Replacements in a minibinder against a bacterial type-4 uracil-DNA glycosylase

The starting design is an 86-residue minibinder that rests its first and second helices against a mostly helical patch of a bacterial type-4 uracil-DNA glycosylase. All structures and binding outcomes here are predictions from a computed interface, not measurements.

Target sequence: MCGLCENRRNVVFGSGNPDADLMFIGEAPGAEEDRTGLPFVGAAGALLTRMIEAIGFQRDEVYIANVIKCRPPGNRDPKPEEVGTCKPFLERQIEYIQPVAICALGLFAARTLLGTDEPMGSLRGRLFSYRGIHLIPTYHPAALLRNRHWKRPAWEDLQLLRRVYDNADC

Starting binder sequence: QSEEEIYEKALQFFYVLVFMYGDDATRYLDKDNNIFYYDIEYDGNDLKYSFNANTKEFEYIPAEPDDEELEEIYEEVYEIYYYIIN

In silico complex, binder last:
Amino acid sequence: MCGLCENRRNVVFGSGNPDADLMFIGEAPGAEEDRTGLPFVGAAGALLTRMIEAIGFQRDEVYIANVIKCRPPGNRDPKPEEVGTCKPFLERQIEYIQPVAICALGLFAARTLLGTDEPMGSLRGRLFSYRGIHLIPTYHPAALLRNRHWKRPAWEDLQLLRRVYDNADC
Amino acid sequence: QSEEEIYEKALQFFYVLVFMYGDDATRYLDKDNNIFYYDIEYDGNDLKYSFNANTKEFEYIPAEPDDEELEEIYEEVYEIYYYIIN
Repeated sequence: MCGLCENRRNVVFGSGNPDADLMFIGEAPGAEEDRTGLPFVGAAGALLTRMIEAIGFQRDEVYIANVIKCRPPGNRDPKPEEVGTCKPFLERQIEYIQPVAICALGLFAARTLLGTDEPMGSLRGRLFSYRGIHLIPTYHPAALLRNRHWKRPAWEDLQLLRRVYDNADC
Repeated sequence: QSEEEIYEKALQFFYVLVFMYGDDATRYLDKDNNIFYYDIEYDGNDLKYSFNANTKEFEYIPAEPDDEELEEIYEEVYEIYYYIIN
């Protein structure tokens, strides 16, 4: 457990279908997630639900998680040692679930999984691989709430995610 | 396409509208005529669309010709419709 867990109300592991074909991976829990122990249950979480529904899935058919499992104090960015402690936990979740595809939500999740320093504008709209699993980066739902004009590119990214899923389904 | 597949696509189309344009999107099904109506309030404008599940015709309330933002929204909604239904 990383040091964040000593100051939390709840550890936020993830939620959804443990046999899901799709995983959505964000950055870290916020205040509402810390209070409830569930990922993506605030305003950004409500938008994520709509993103999932827009590509024809119910929220409980996918798996939702964050790189960081405990809320950082004051919602600060996670420190490198906190990532190093929590990332192996995420890696085990991915290995257990073995999804067809991962949607990396936001720059932090995308950089953590891909090991890159490129900006989101260079990463989104493209298909990557994480340990043989398809990975599509897109904007974090919290960023879409603040920047409505990014919803169009995010919709394109979701269409790519759906095409990857469809091409894997015989 | 079965009637159920068309209805599922019409619902998915609505979910995309809710994602793109927010909580002010609503829908109504006229079961007698098999017509879905969509109503989106966006930046003070009412955007209205219909989809006839029998004929697969998609219609929208014409924007005023000189409102570029409203025209872009109509084009965007048509692209979504085309992707989902076709």

On the binder's first helix, F19 sits among target L47, R50, M51, L144, K151, W155 and L158. Binder Q12, Y15, V16 and V18 lie along target R50, E53 and A54, while binder M20 meets target K151, R152 and W155. On the second helix, E76 and E79 form salt bridges with target R152, and Y83 rests on target W155 and Q159. Outside these helices, binder D23 pairs with target R50, and binder Y42 and D43 meet target R148. Each variant is made from the current lead, the best design so far, and compared with it.

Does F19->R + E76->K improve complementarity at the interface with the target?

Prediction: No, modelled binding worsens greatly. In the current lead, binder F19 lies among largely nonpolar target side chains, and binder E76 pairs with target R152. The variant cannot be placed reliably on the target, so its contacts are unknown. Putting a charge in nonpolar surroundings and reversing the charge of a salt bridge partner are both plausible causes.

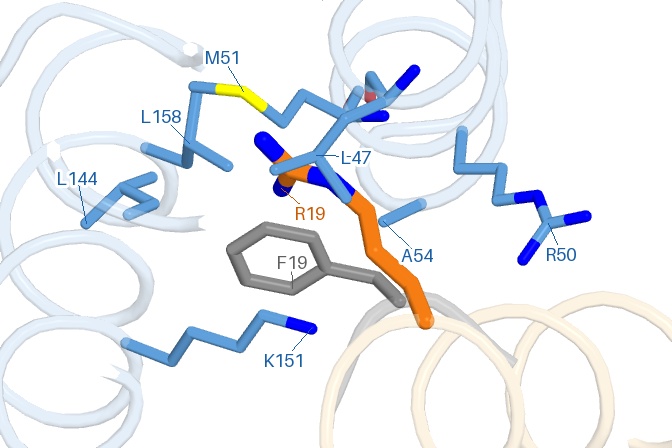
F19->R is laid onto the earlier design's pose, with the old side chain in gray, the new one in orange, and target residues including L47, M51, L144 and L158 in blue. Dashes in these pictures mark polar contacts in a single prediction; the text follows the consensus of the predictions, so the two can differ.

Is the target expected to be bound less tightly after Y15->S + P62->S?

Prediction: No, it is expected to be bound more tightly. Binder S15 keeps the tyrosine's contact with target E53, and binder loop position 62 has no lasting target contact in either form. Binder Q12 now packs against target A54 and G56, while binder F19, Y42 and E76 lose packing against target R50, R148 and R152, respectively. A smaller residue at 15 may let the helix settle better, though the loop replacement could also contribute. Both are carried forward into the current lead.

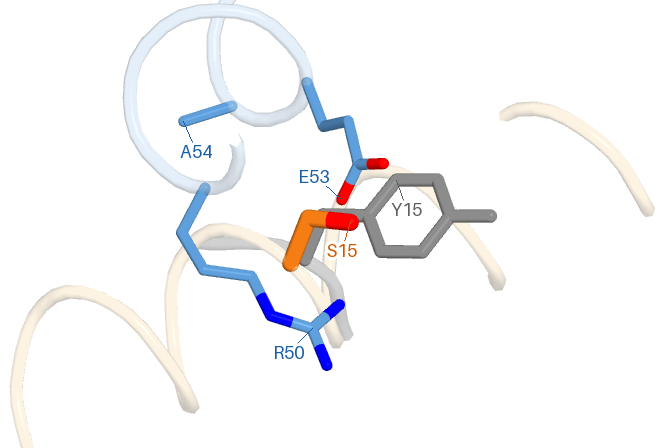
Y15->S is shown with target R50, E53 and A54.

Is the V18->I + M20->Q variant an improvement over the current lead for binding the target?

Prediction: No, it is a large step backward in computed binding. Binder I18 rests on target R50 as the valine does. Binder Q20 still meets target K151 and W155 and adds a hydrogen bond to the K151 backbone, but it lacks methionine's contact with target R152. A polar amide may be a poor substitute along these side chains, although the effects of the two replacements cannot be separated.

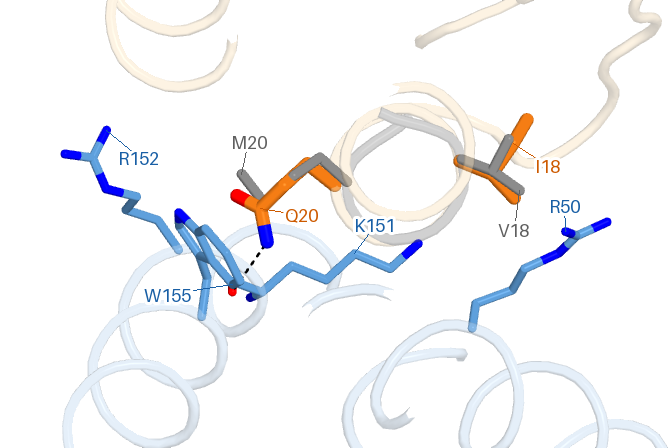
M20->Q and V18->I are shown with target R50, K151, R152 and W155.

Does E76->K + Y83->N give a better fit to the target?

Prediction: No, predicted binding is much weaker. Binder K76 puts a positive charge beside target R152, where glutamate offers a salt bridge. Binder N83 only grazes target Q159 and gives up the tyrosine's packing on target W155. Repulsion and lost packing probably both count.

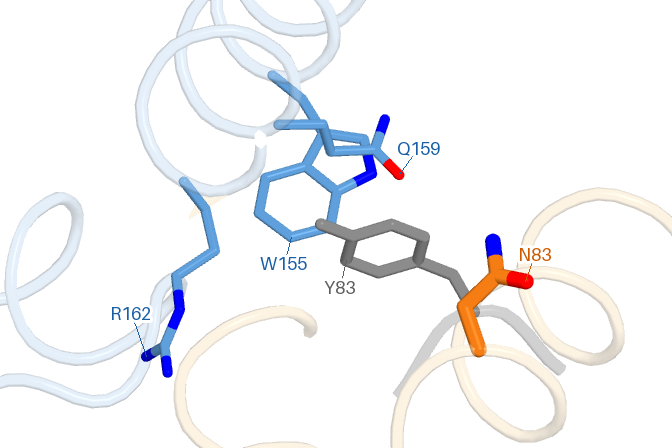
Y83->N is shown with target W155, Q159 and R162.

Is the modelled hold on the target looser after Q12->A + Y83->D?

Prediction: Yes, the modelled hold is far looser. Binder Q12 hydrogen-bonds to the backbone of target A54 and lies against A54 and G56, and alanine keeps none of this. Binder D83 forms a hydrogen bond to target Q159 but leaves target W155, which also loses its contact with binder M20. The new polar bond apparently cannot make up for these losses.

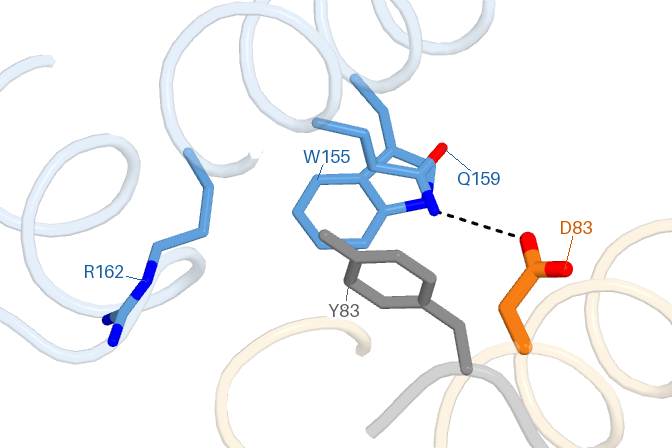
Y83->D is shown with target W155, Q159 and R162.

Does the V16->A + Y83->W variant improve on the current lead?

Prediction: Yes, it is an improvement in computed binding. Binder A16 keeps the valine's contacts with target A54 and W155. Binder W83 retains target W155 and Q159 and extends to I55 and R162. Binder I80 also comes against target W155, while target R50 gains a hydrogen bond from binder S15 and packing from binder F19. The broader ring plausibly covers more surface, and alanine may make room for a closer approach, but neither is tested alone. Both replacements join the current lead.

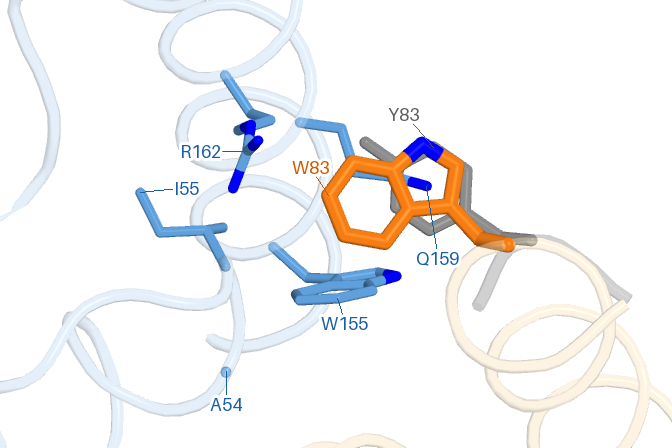
Y83->W is shown with target A54, I55, W155, Q159 and R162.

Does F14->Y + A63->E improve complementarity with the target?

Prediction: No, predicted binding is essentially unchanged. Binder F14 has no persistent target contact, and tyrosine there merely brushes target R50. Binder loop position 63 stays out of the interface as either residue, which fits the neutral result. Neither replacement is kept.

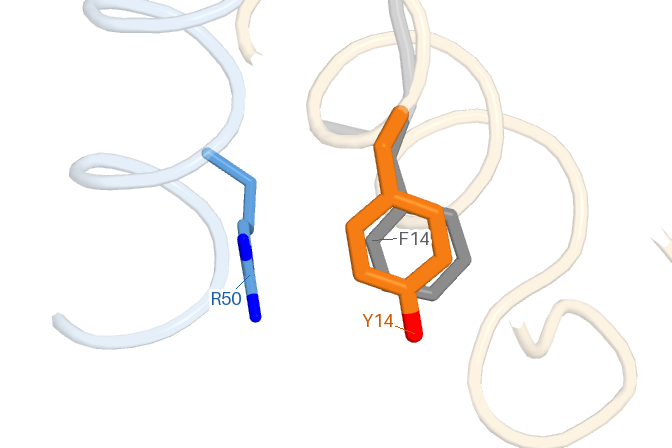
F14->Y is shown with target R50.

Is the target expected to be bound less tightly after I6->V + N52->D?

Prediction: No, about equally tightly in the model. Binder position 6, in the first helix, and position 52, in the third strand, make no sustained contact with the target before or after. That probably explains why the replacements are tolerated, and the current lead stays as it is.

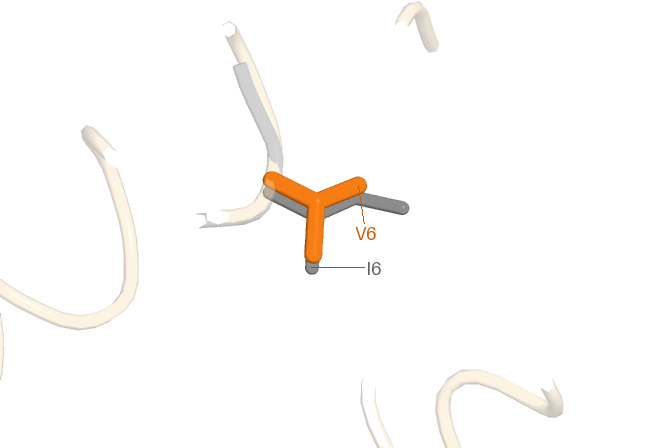
I6->V is shown, with no target residue near enough to be drawn.

Is the A16->V + M20->V variant a better binder than the current lead?

Prediction: No, it is predicted to be a long step backward. Binder V16 touches target A54 and W155 just as alanine does, but the short, branched V20 keeps only target W155, losing K151 and R152. The salt bridge from binder E79 to target R152 also goes, as does the packing of binder I80 on target W155. Lost reach at 20 is a likely cause, though restoring valine at 16 may add to it.

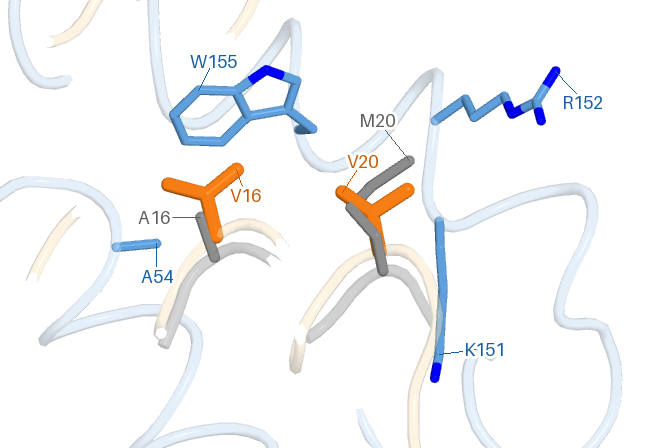
M20->V and A16->V are shown with target A54, K151, R152 and W155.

Does S15->W + I80->Y make the two surfaces more complementary?

Prediction: No, computed binding falls sharply. In the current lead, binder S15 hydrogen-bonds to target R50 and E53, and binder I80 lies against target W155. No dependable bound arrangement emerges for the variant. The larger rings may crowd the interface, but there are no new contacts to confirm this.

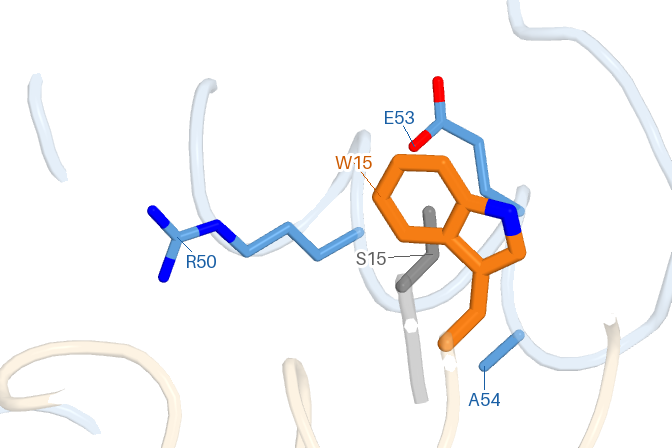
S15->W is shown with target R50, E53 and A54.

Is the target predicted to be held less tightly after Q12->E + E76->Q?

Prediction: Yes, much less tightly in the model. Binder E12 still touches target G56 but loses the hydrogen bond to the target A54 backbone, presumably because glutamate lacks glutamine's amide donor. Neutral binder Q76 makes only glancing contact with target R152 in place of the salt bridge. Binder S15 also loses its bond to target R50, and binder W83 its contact with target I55. Both replacements nearly preserve shape, which suggests that charge and hydrogen bonding matter here.

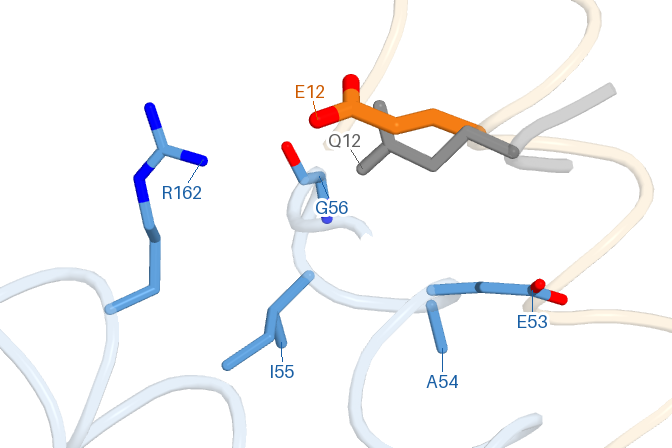
Q12->E is shown with target E53, A54, I55, G56 and R162.

Is the M20->L + Y74->L variant an improvement over the current lead?

Prediction: No, it is a step backward in modelled binding. Binder L20 stays against target K151 and W155 but misses R152, and renewed packing of binder Y42 on target R148 does not rescue the variant. Binder position 74, in the second helix, is off the interface in both designs. Leucine seems to supply methionine's nonpolar character without its reach, though an indirect effect from 74 remains possible.

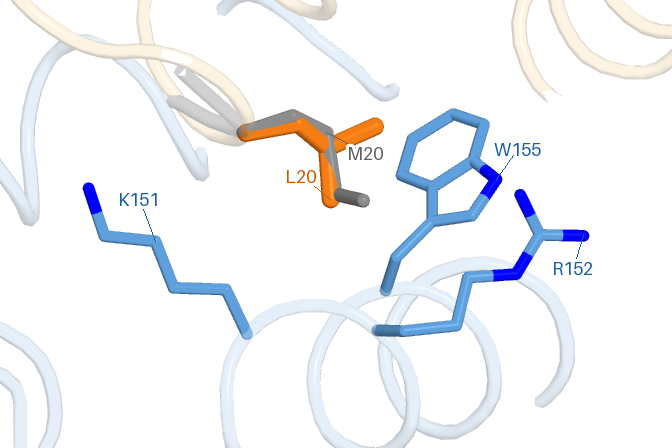
M20->L is shown with target K151, R152 and W155.

Does A16->R + D24->K improve the fit at the interface?

Prediction: No, predicted binding is far worse. Binder A16 sits against target A54 and W155, and binder loop residue D24 lies at the edge of contact with target R148. The variant's position on the target is too uncertain for its contacts to be read. Arginine may be too large for the space at 16, and added positive charge probably suits this arginine-rich patch poorly.

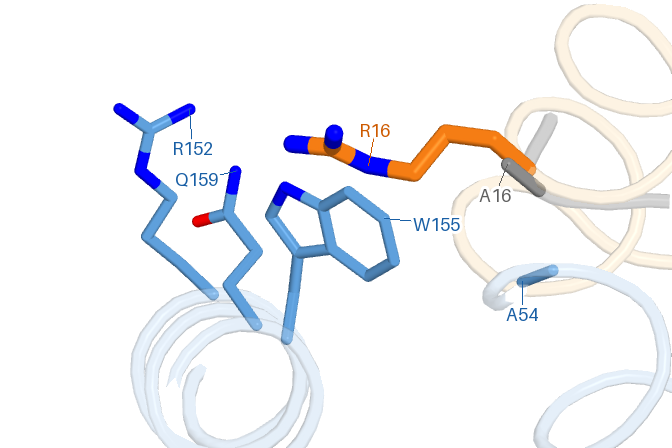
A16->R is shown with target A54, R152, W155 and Q159.

Is the target expected to be bound less tightly after V18->M + M20->L?

Prediction: Yes, it is expected to be bound less tightly. Binder M18 keeps the contact with target R50, although binder S15 loses its hydrogen bond to that residue. Binder L20 again meets target K151 and W155 but not R152. A similar setback with a different partner replacement strengthens the inference that leucine at 20 carries a cost.

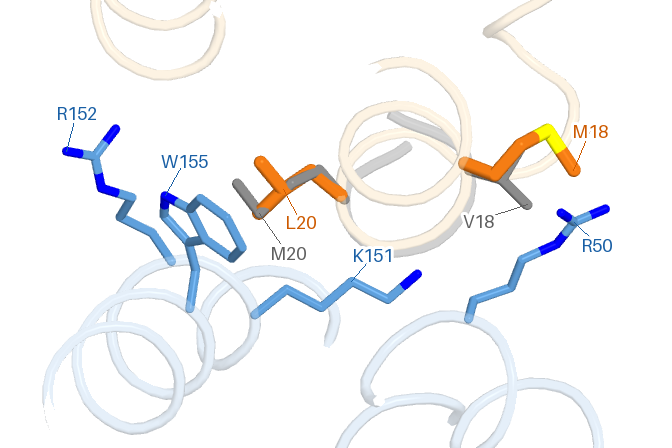
M20->L and V18->M are shown with target R50, K151, R152 and W155.

Does the Y21->K + E76->R variant bind the target better than the current lead?

Prediction: No, it is a major step backward in computed binding. Binder R76 exchanges the salt bridge for a like charge close to target R152, so repulsion is a likely cause. Binder position 21 has no regular target contact as either residue, though lysine there could disturb the binder's own fold.

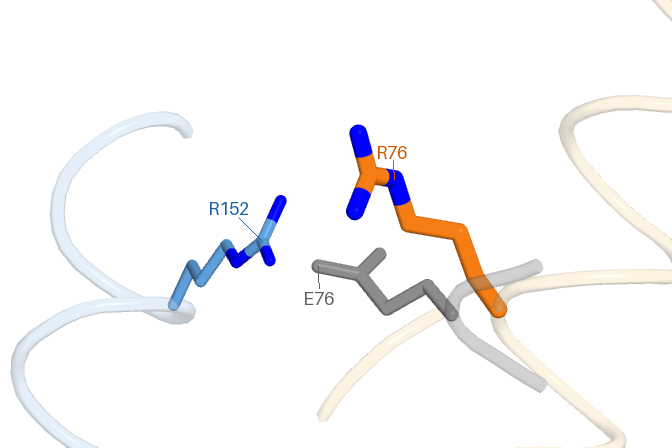
E76->R is shown with target R152.

The best design overall carries Y15->S + V16->A + P62->S + Y83->W. It is predicted to bind far better than the starting design, and its interface is modelled with confidence.

Final binder sequence: QSEEEIYEKALQFFSALVFMYGDDATRYLDKDNNIFYYDIEYDGNDLKYSFNANTKEFEYISAEPDDEELEEIYEEVYEIYYWIIN

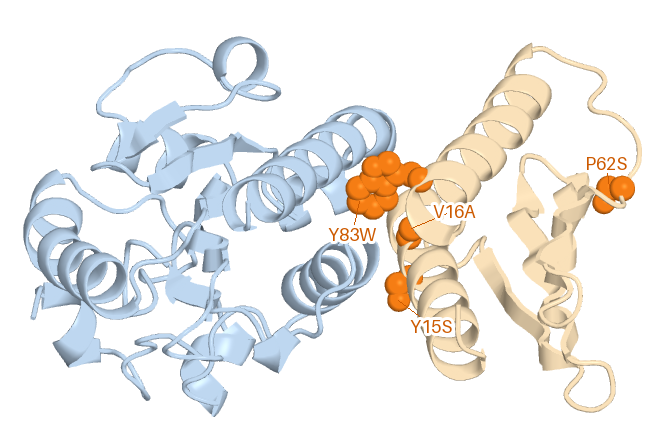
The whole final complex is shown with the target in pale blue, the binder in pale orange, and the side chains that differ from the start as orange spheres.

Against this target, the predictions favor a nonpolar center flanked by well-matched polar groups. Because the replacements come in pairs, each position's preference is an inference. At the center, binder F19 supplies an aromatic ring among target L47, M51, L144 and L158, and the long, flexible binder M20 spans target K151, R152 and W155. Target W155 is also covered by binder A16, I80, W83 and I84. The favored combination has small residues at binder positions 15 and 16 and a broad aromatic ring at 83.

Around that center, the predictions favor glutamine at binder position 12 for the backbone of target A54, and acidic residues at 76 and 79 for target R152. The replacements tried at binder positions 6, 14, 52 and 63 make little difference. The predictions argue against positive charge at binder positions 16, 19 or 76, bulky rings at 15 and 80 together, branched or polar substitutes for M20, and small polar residues at 83.